Researcher: The target is large ribosomal subunit protein bL21, and the binder is a nanobody.

Target sequence: MYALVEIKGKQYKAEKGALLTVDRLDTPEGQELEFDSVLLTSDGEKVSVGTPYVDGVKVKVSVEGEEKGDKVTIFKFKKRKAYRKRQGHRQKYSSIRVTDIIGA

Starting nanobody: EVQLVESGGGLVQPGGSLRLSCAASGFTFSNYVMSWVRQAPGKGLEWIGRISTEGNPAYNPSLKSLVTISRDNSKNTLYLQMNSLRAEDTATYYCAKLTIIIGRGRPSYRPAYWGQGTTVTVSS

Folding the sequences together gives this model.
């Protein structure tokens, strides 16, 4: 049994017990979340496809923590004189554990 | 496992005040948004408000002037202070541990676990 869930414009395969790394959620560690943005479900034989979302199905998750992605360096130059300017950027992520698929 | 036990209900005269408590156990209380809801006899559930993990409340606009929600994370306890009580405030009051529903539009909150409730009667 799995569901395809949309989180912040990206799609993730949700199975009970899976750990998903998603764009940061402003939710404390240990807080339960339910995603109602389920695009499809599959039990291995039957697939239910949403239009665009499957009604009555939610993916239940628990927030386990935050992670930071790799640091990205951005360079800027000027026409008449080259300057090397470094800007640090680090994308933040949440680690969420799929605890249940409700309604499937 | 998860247990929410409300207390402090009883009979109170119109215009009076009452403080309800909710003792929480079986989970890390400080990590959860908590809520109060009530149900008057023969009526549906009415959301009173919620309180963030940091102690910042948000209220039902129709009740905002009458209630104050607070929490003490060191005691695993949620509080509801009610003032200027009216007969229409007669209800069973429930403490709830919330889950957050997100994905399709604005986030919403739904109770995941409920206490048994404590009954408040406002009457002469």

Where do they meet?

Modeller: Along an acidic stretch around the target's L33–F35 strand, and at a nearby loop carrying Y53 and D55. The nanobody's CDR3 pairs with that strand, backbone to backbone. Numbering is sequential along each chain. All structures and binding outcomes here are predictions, not measurements.

Researcher: Call the best design so far the parent. What do the substitutions T99E and I102M do to it?

Modeller: They are predicted to be deleterious. In the parent, T99 hydrogen-bonds to the target's E32 backbone and I102 rests against target F35. A glutamate beside target E34 may be repelled, but the variant has no reliable pose to show which substitution matters.

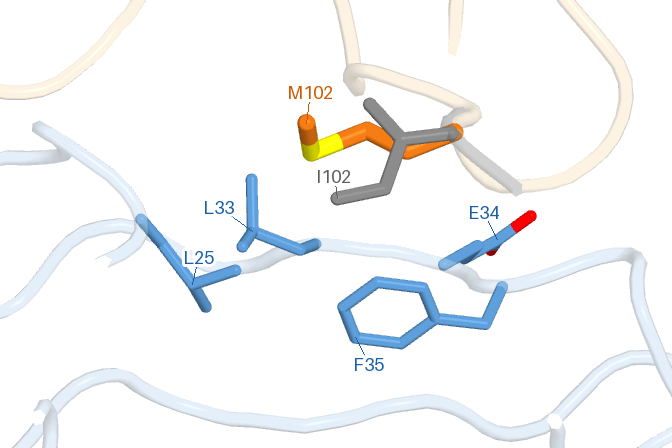
I102M near target L33 and F35, with the old side chain gray, the new one orange and target residues blue. Only one of the repeated predictions is pictured each time, with dashes for its possible hydrogen bonds; the text goes by what most predictions agree on, which may be fewer bonds.

Researcher: What about I100V?

Modeller: That is predicted to be neutral, so the parent stays. The shorter valine loses contact with target L33 but keeps backbone pairing with E34. Binder N31 gains a backbone hydrogen bond to target Q31, which may compensate.

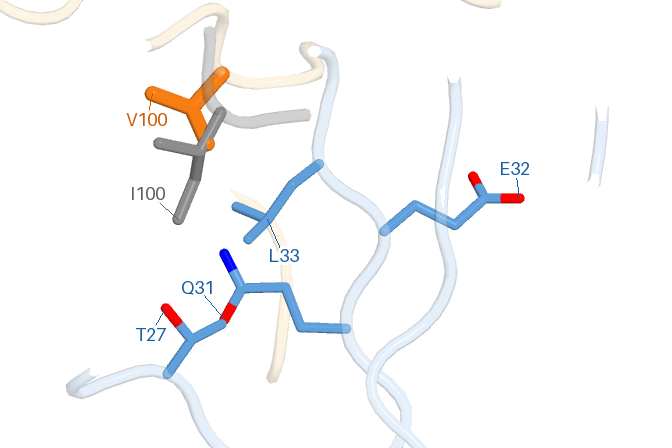
I100V beside target Q31 and L33.

Researcher: And I100N with Y113K?

Modeller: Again the prediction is neutral, and neither is kept. I100 lies against target L33, while Y113 only grazes target E32. The variant's placement is uncertain, so contacts cannot explain the apparent tolerance.

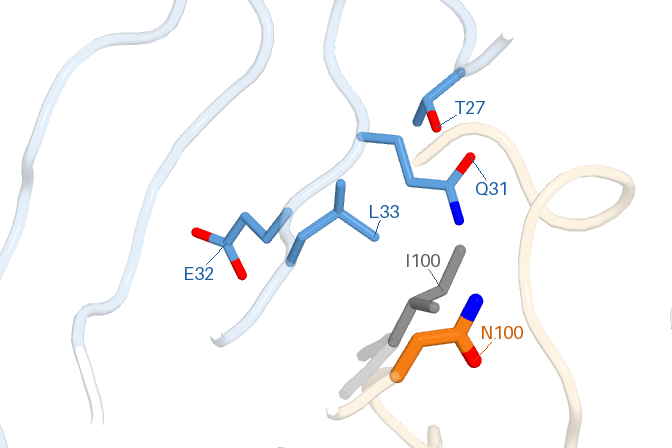
I100N beside target Q31, E32 and L33.

Researcher: What does T53Y do in CDR2?

Modeller: It is predicted to be beneficial, and this variant becomes the parent. Threonine makes no lasting contact, whereas the larger tyrosine reaches target P28 and Q31. Aromatic rings pack well against proline, which plausibly explains the gain.

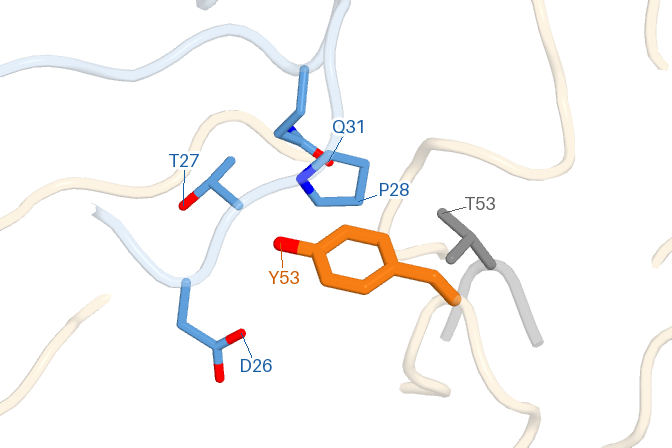
T53Y near target P28 and Q31.

Researcher: Then Y32N together with Y53H?

Modeller: The pair is predicted to be strongly beneficial, and both carry forward. In CDR1, N32 still touches target Q31 but lacks tyrosine's hydrogen bond to the G30 backbone. H53 keeps a ring against target P28 while letting go of Q31, and binder I102 gains contact with target L33. Smaller side chains may let the loops settle better, though this variant cannot divide the credit.

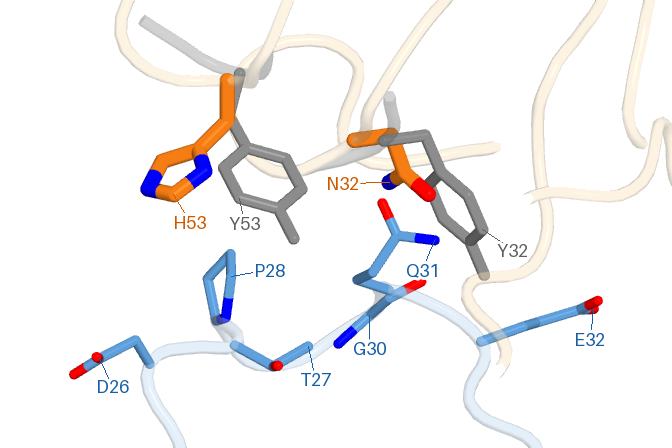
Y32N and Y53H near target P28, G30 and Q31.

Researcher: How do T99M and I102H fare?

Modeller: They are predicted to be deleterious. Methionine still lies along target E32 to E34, but lacks the hydroxyl through which this parent's T99 bonds to E32. H102 retains isoleucine's contacts. The lost hydrogen bond is a possible cause, though histidine could contribute.

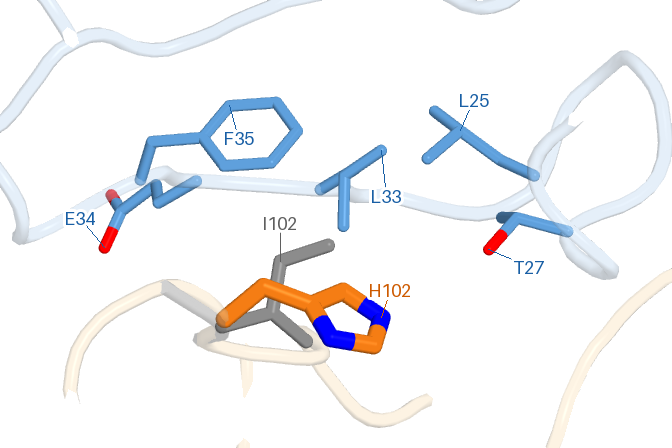
I102H near target L25, L33 and F35.

Researcher: What about N32Y with R104G?

Modeller: Strongly deleterious, by prediction, and without a dependable pose. The parent's R104 forms a salt bridge with target D55, hydrogen-bonds to the D36 and V54 backbones, and leans on target Y53. Glycine has no side chain for those jobs, but restoring tyrosine beside target Q31 may also cost something.

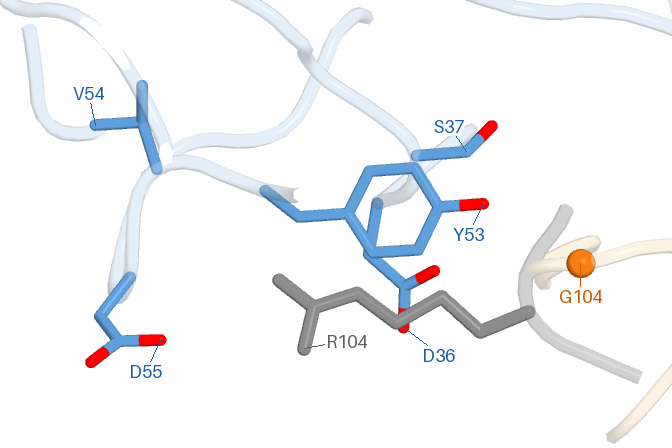
R104G near target D36, Y53 and D55.

Researcher: Suppose R104G comes with N31I instead?

Modeller: This too is predicted to be strongly deleterious, with the pose unresolved. Besides removing the arginine, it replaces an amide that bonds to the target's E29 backbone with a side chain unable to do so. Either loss could matter.

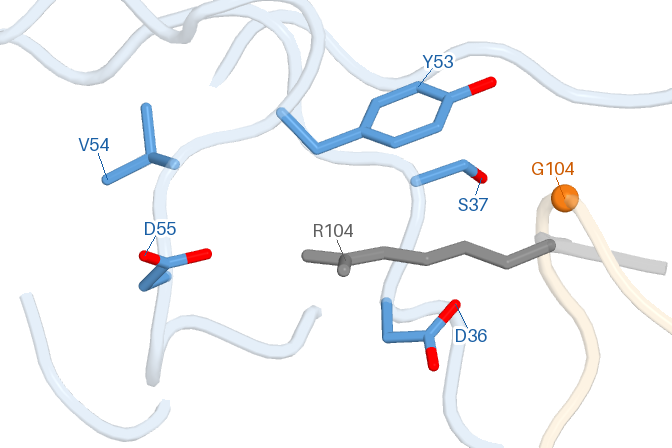
R104G beside target S37, V54 and D55.

Researcher: And I100L with R110Y?

Modeller: The prediction is strongly deleterious. Leucine keeps target L33 and E34 but loses Q31 packing and backbone pairing with E32, both present in this parent. Binder I102 also loses L33. Y110 hydrogen-bonds to target E34 where arginine forms a salt bridge, so poorer fit and lost charge pairing may both contribute.

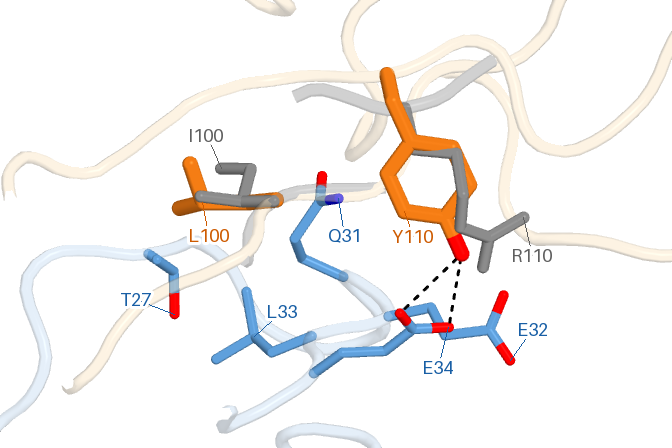
I100L and R110Y along target Q31 to E34.

Researcher: What happens with I100V and I101Q?

Modeller: Together they are predicted to be strongly deleterious. Valine preserves the contacts at position 100. I101 packs against target D36 and K58, whereas glutamine only brushes E34 and K58. That suggests lost packing at 101, especially as I100V alone is neutral, albeit in an earlier parent.

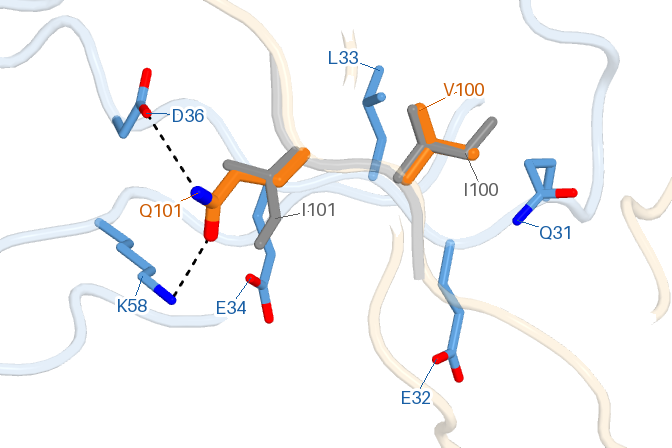
I100V and I101Q near target L33, D36 and K58.

Researcher: How about I100L with R104K?

Modeller: A strongly deleterious effect is predicted. Lysine stays against target D36 and Y53 but loses the D55 salt bridge and the side-chain bonds to the D36 and V54 backbones. Charge alone may not replace arginine's branched array of hydrogen-bond donors. However, leucine also loses target Q31, so the cause is not isolated.

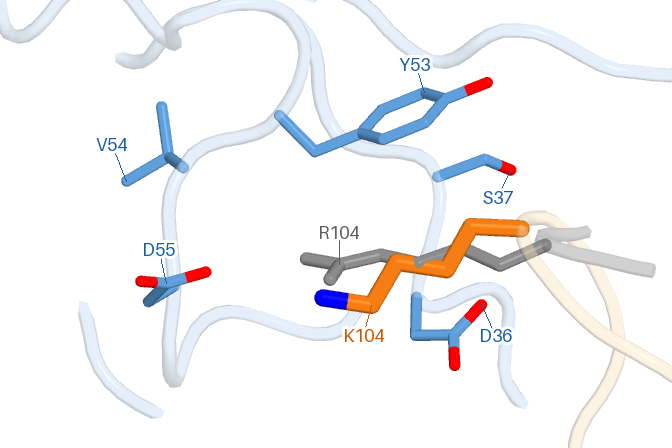
R104K near target D36, V54 and D55.

Researcher: And N32P with Y113V?

Modeller: These are predicted to be deleterious. Proline scarcely reaches target Q31, valine loses tyrosine's glancing contact with target E32, and binder I102 parts from L33. Proline's rigid backbone might distort CDR1.

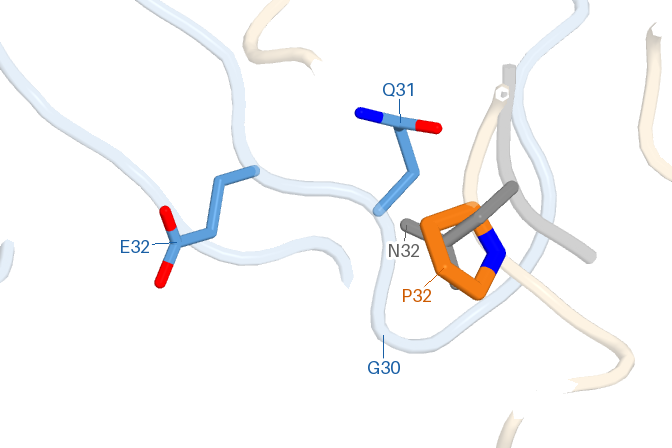
N32P beside target G30, Q31 and E32.

Researcher: What do I102E and R110F do?

Modeller: They are predicted to be strongly deleterious. Glutamate keeps the backbone pairing but sets a negative charge against the target's hydrophobic L33 and F35. Phenylalanine gives up the salt bridge to target E34 and finds no stable partner. A new salt bridge from binder R104 to target D36 apparently cannot compensate.

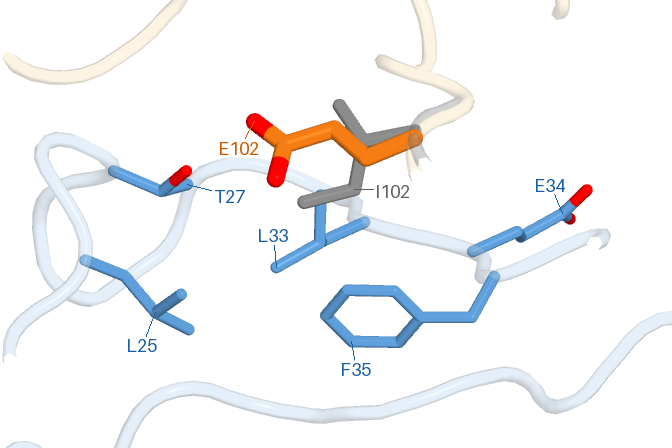
I102E near target L33, E34 and F35.

Researcher: What about V33H alone?

Modeller: It is predicted to be deleterious. Histidine keeps the backbone hydrogen bond to target Q31 and adds one through its side chain, so the contacts do not explain the result.

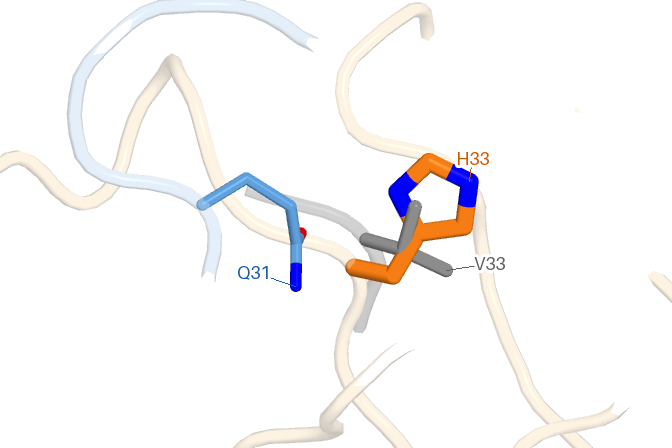
V33H beside target Q31.

Researcher: And G103S with R104G?

Modeller: That variant is predicted to be strongly deleterious and cannot be placed reliably. G103 only skims target D36, S37 and Y53, although serine might restrict the loop. Every variant replacing R104 does much worse, which implicates the arginine, but each carries another substitution.

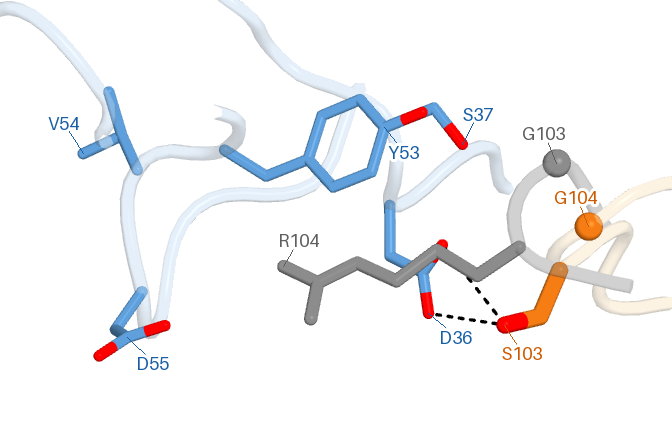
G103S and R104G near target D36, S37, Y53 and D55.

Researcher: How do I102R and A112S compare with the parent?

Modeller: They are predicted to be beneficial, and both join the parent. Arginine preserves the backbone pairing and the packing against target L33 and F35, and adds a hydrogen bond to the L25 backbone. Its long hydrocarbon stem probably stands in for isoleucine, while its charge suits the acidic surroundings. S112 hydrogen-bonds to target E32, which alanine hardly reaches. Either substitution could supply the gain.

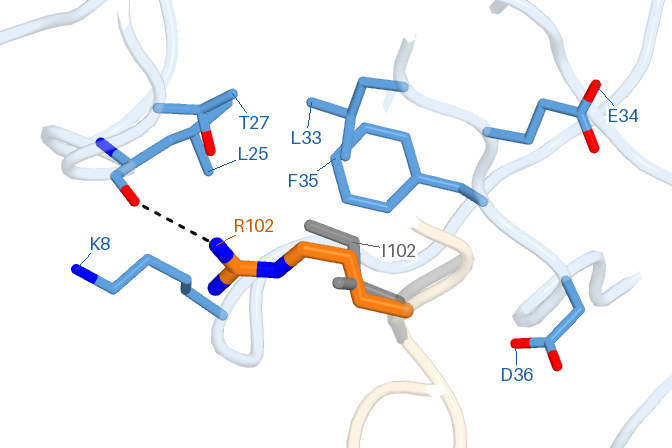
I102R near target L25, L33 and F35.

Researcher: What does N32Y do by itself?

Modeller: It is predicted to be strongly deleterious, so N32 stays. Tyrosine still touches target Q31 but loses the bond that asparagine makes to the G30 backbone in this parent. Binder V33 and L98 lose their backbone bonds to Q31, and K97 loses its salt bridge to target E32. The bulky ring seems to unsettle its neighbours, suggesting that Y32N contributes to the earlier paired gain.

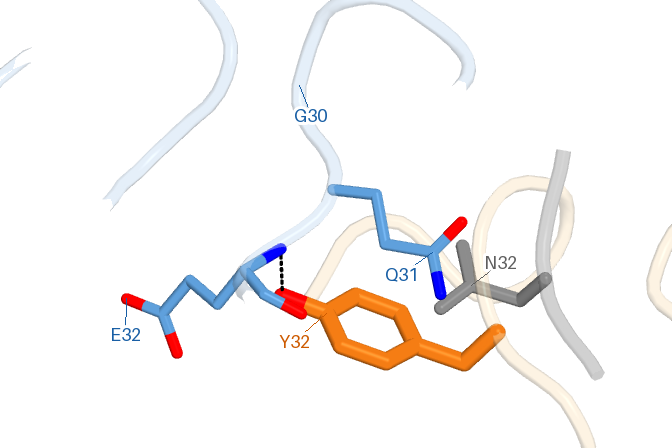
N32Y beside target G30, Q31 and E32.

Researcher: Which design is best overall?

Modeller: The one carrying Y32N, T53H, I102R and A112S. It is predicted to be far better than the start, with a confidently modelled interface.

Final nanobody: EVQLVESGGGLVQPGGSLRLSCAASGFTFSNNVMSWVRQAPGKGLEWIGRISHEGNPAYNPSLKSLVTISRDNSKNTLYLQMNSLRAEDTATYYCAKLTIIRGRGRPSYRPSYWGQGTTVTVSS

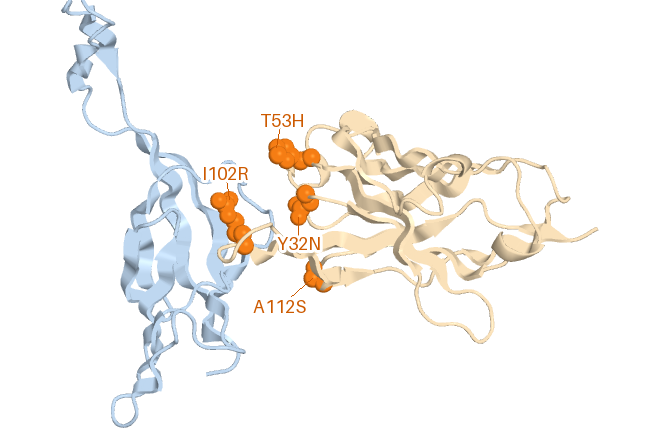
The final complex, with the target pale blue, the binder pale orange and side chains differing from the start as orange spheres.

Researcher: So what does this target want from a binder?

Modeller: The predictions favor a CDR3 that pairs its backbone with target E32, E34 and D36 through positions 100 and 102. Isoleucines at 100 and 101 supply packing, though 100 tolerates some change in the starting design. Position 102 suits a long side chain that covers target L33 and F35 and ends in a hydrogen-bond donor.

Around that strand, they favor positive partners for the target's acids: K97 for E32, R110 for E34 and especially R104 for D55. Small hydroxyl side chains at 99 and 112 also bond to E32. In the other loops, asparagines at 31 and 32 reach the target's backbone, and a ring at 53 meets target P28.

The clearest things to avoid are tyrosine at binder position 32 and histidine at 33. Paired substitutions also argue against acids at 99 or 102, glutamine at 101, and replacing R104 or R110.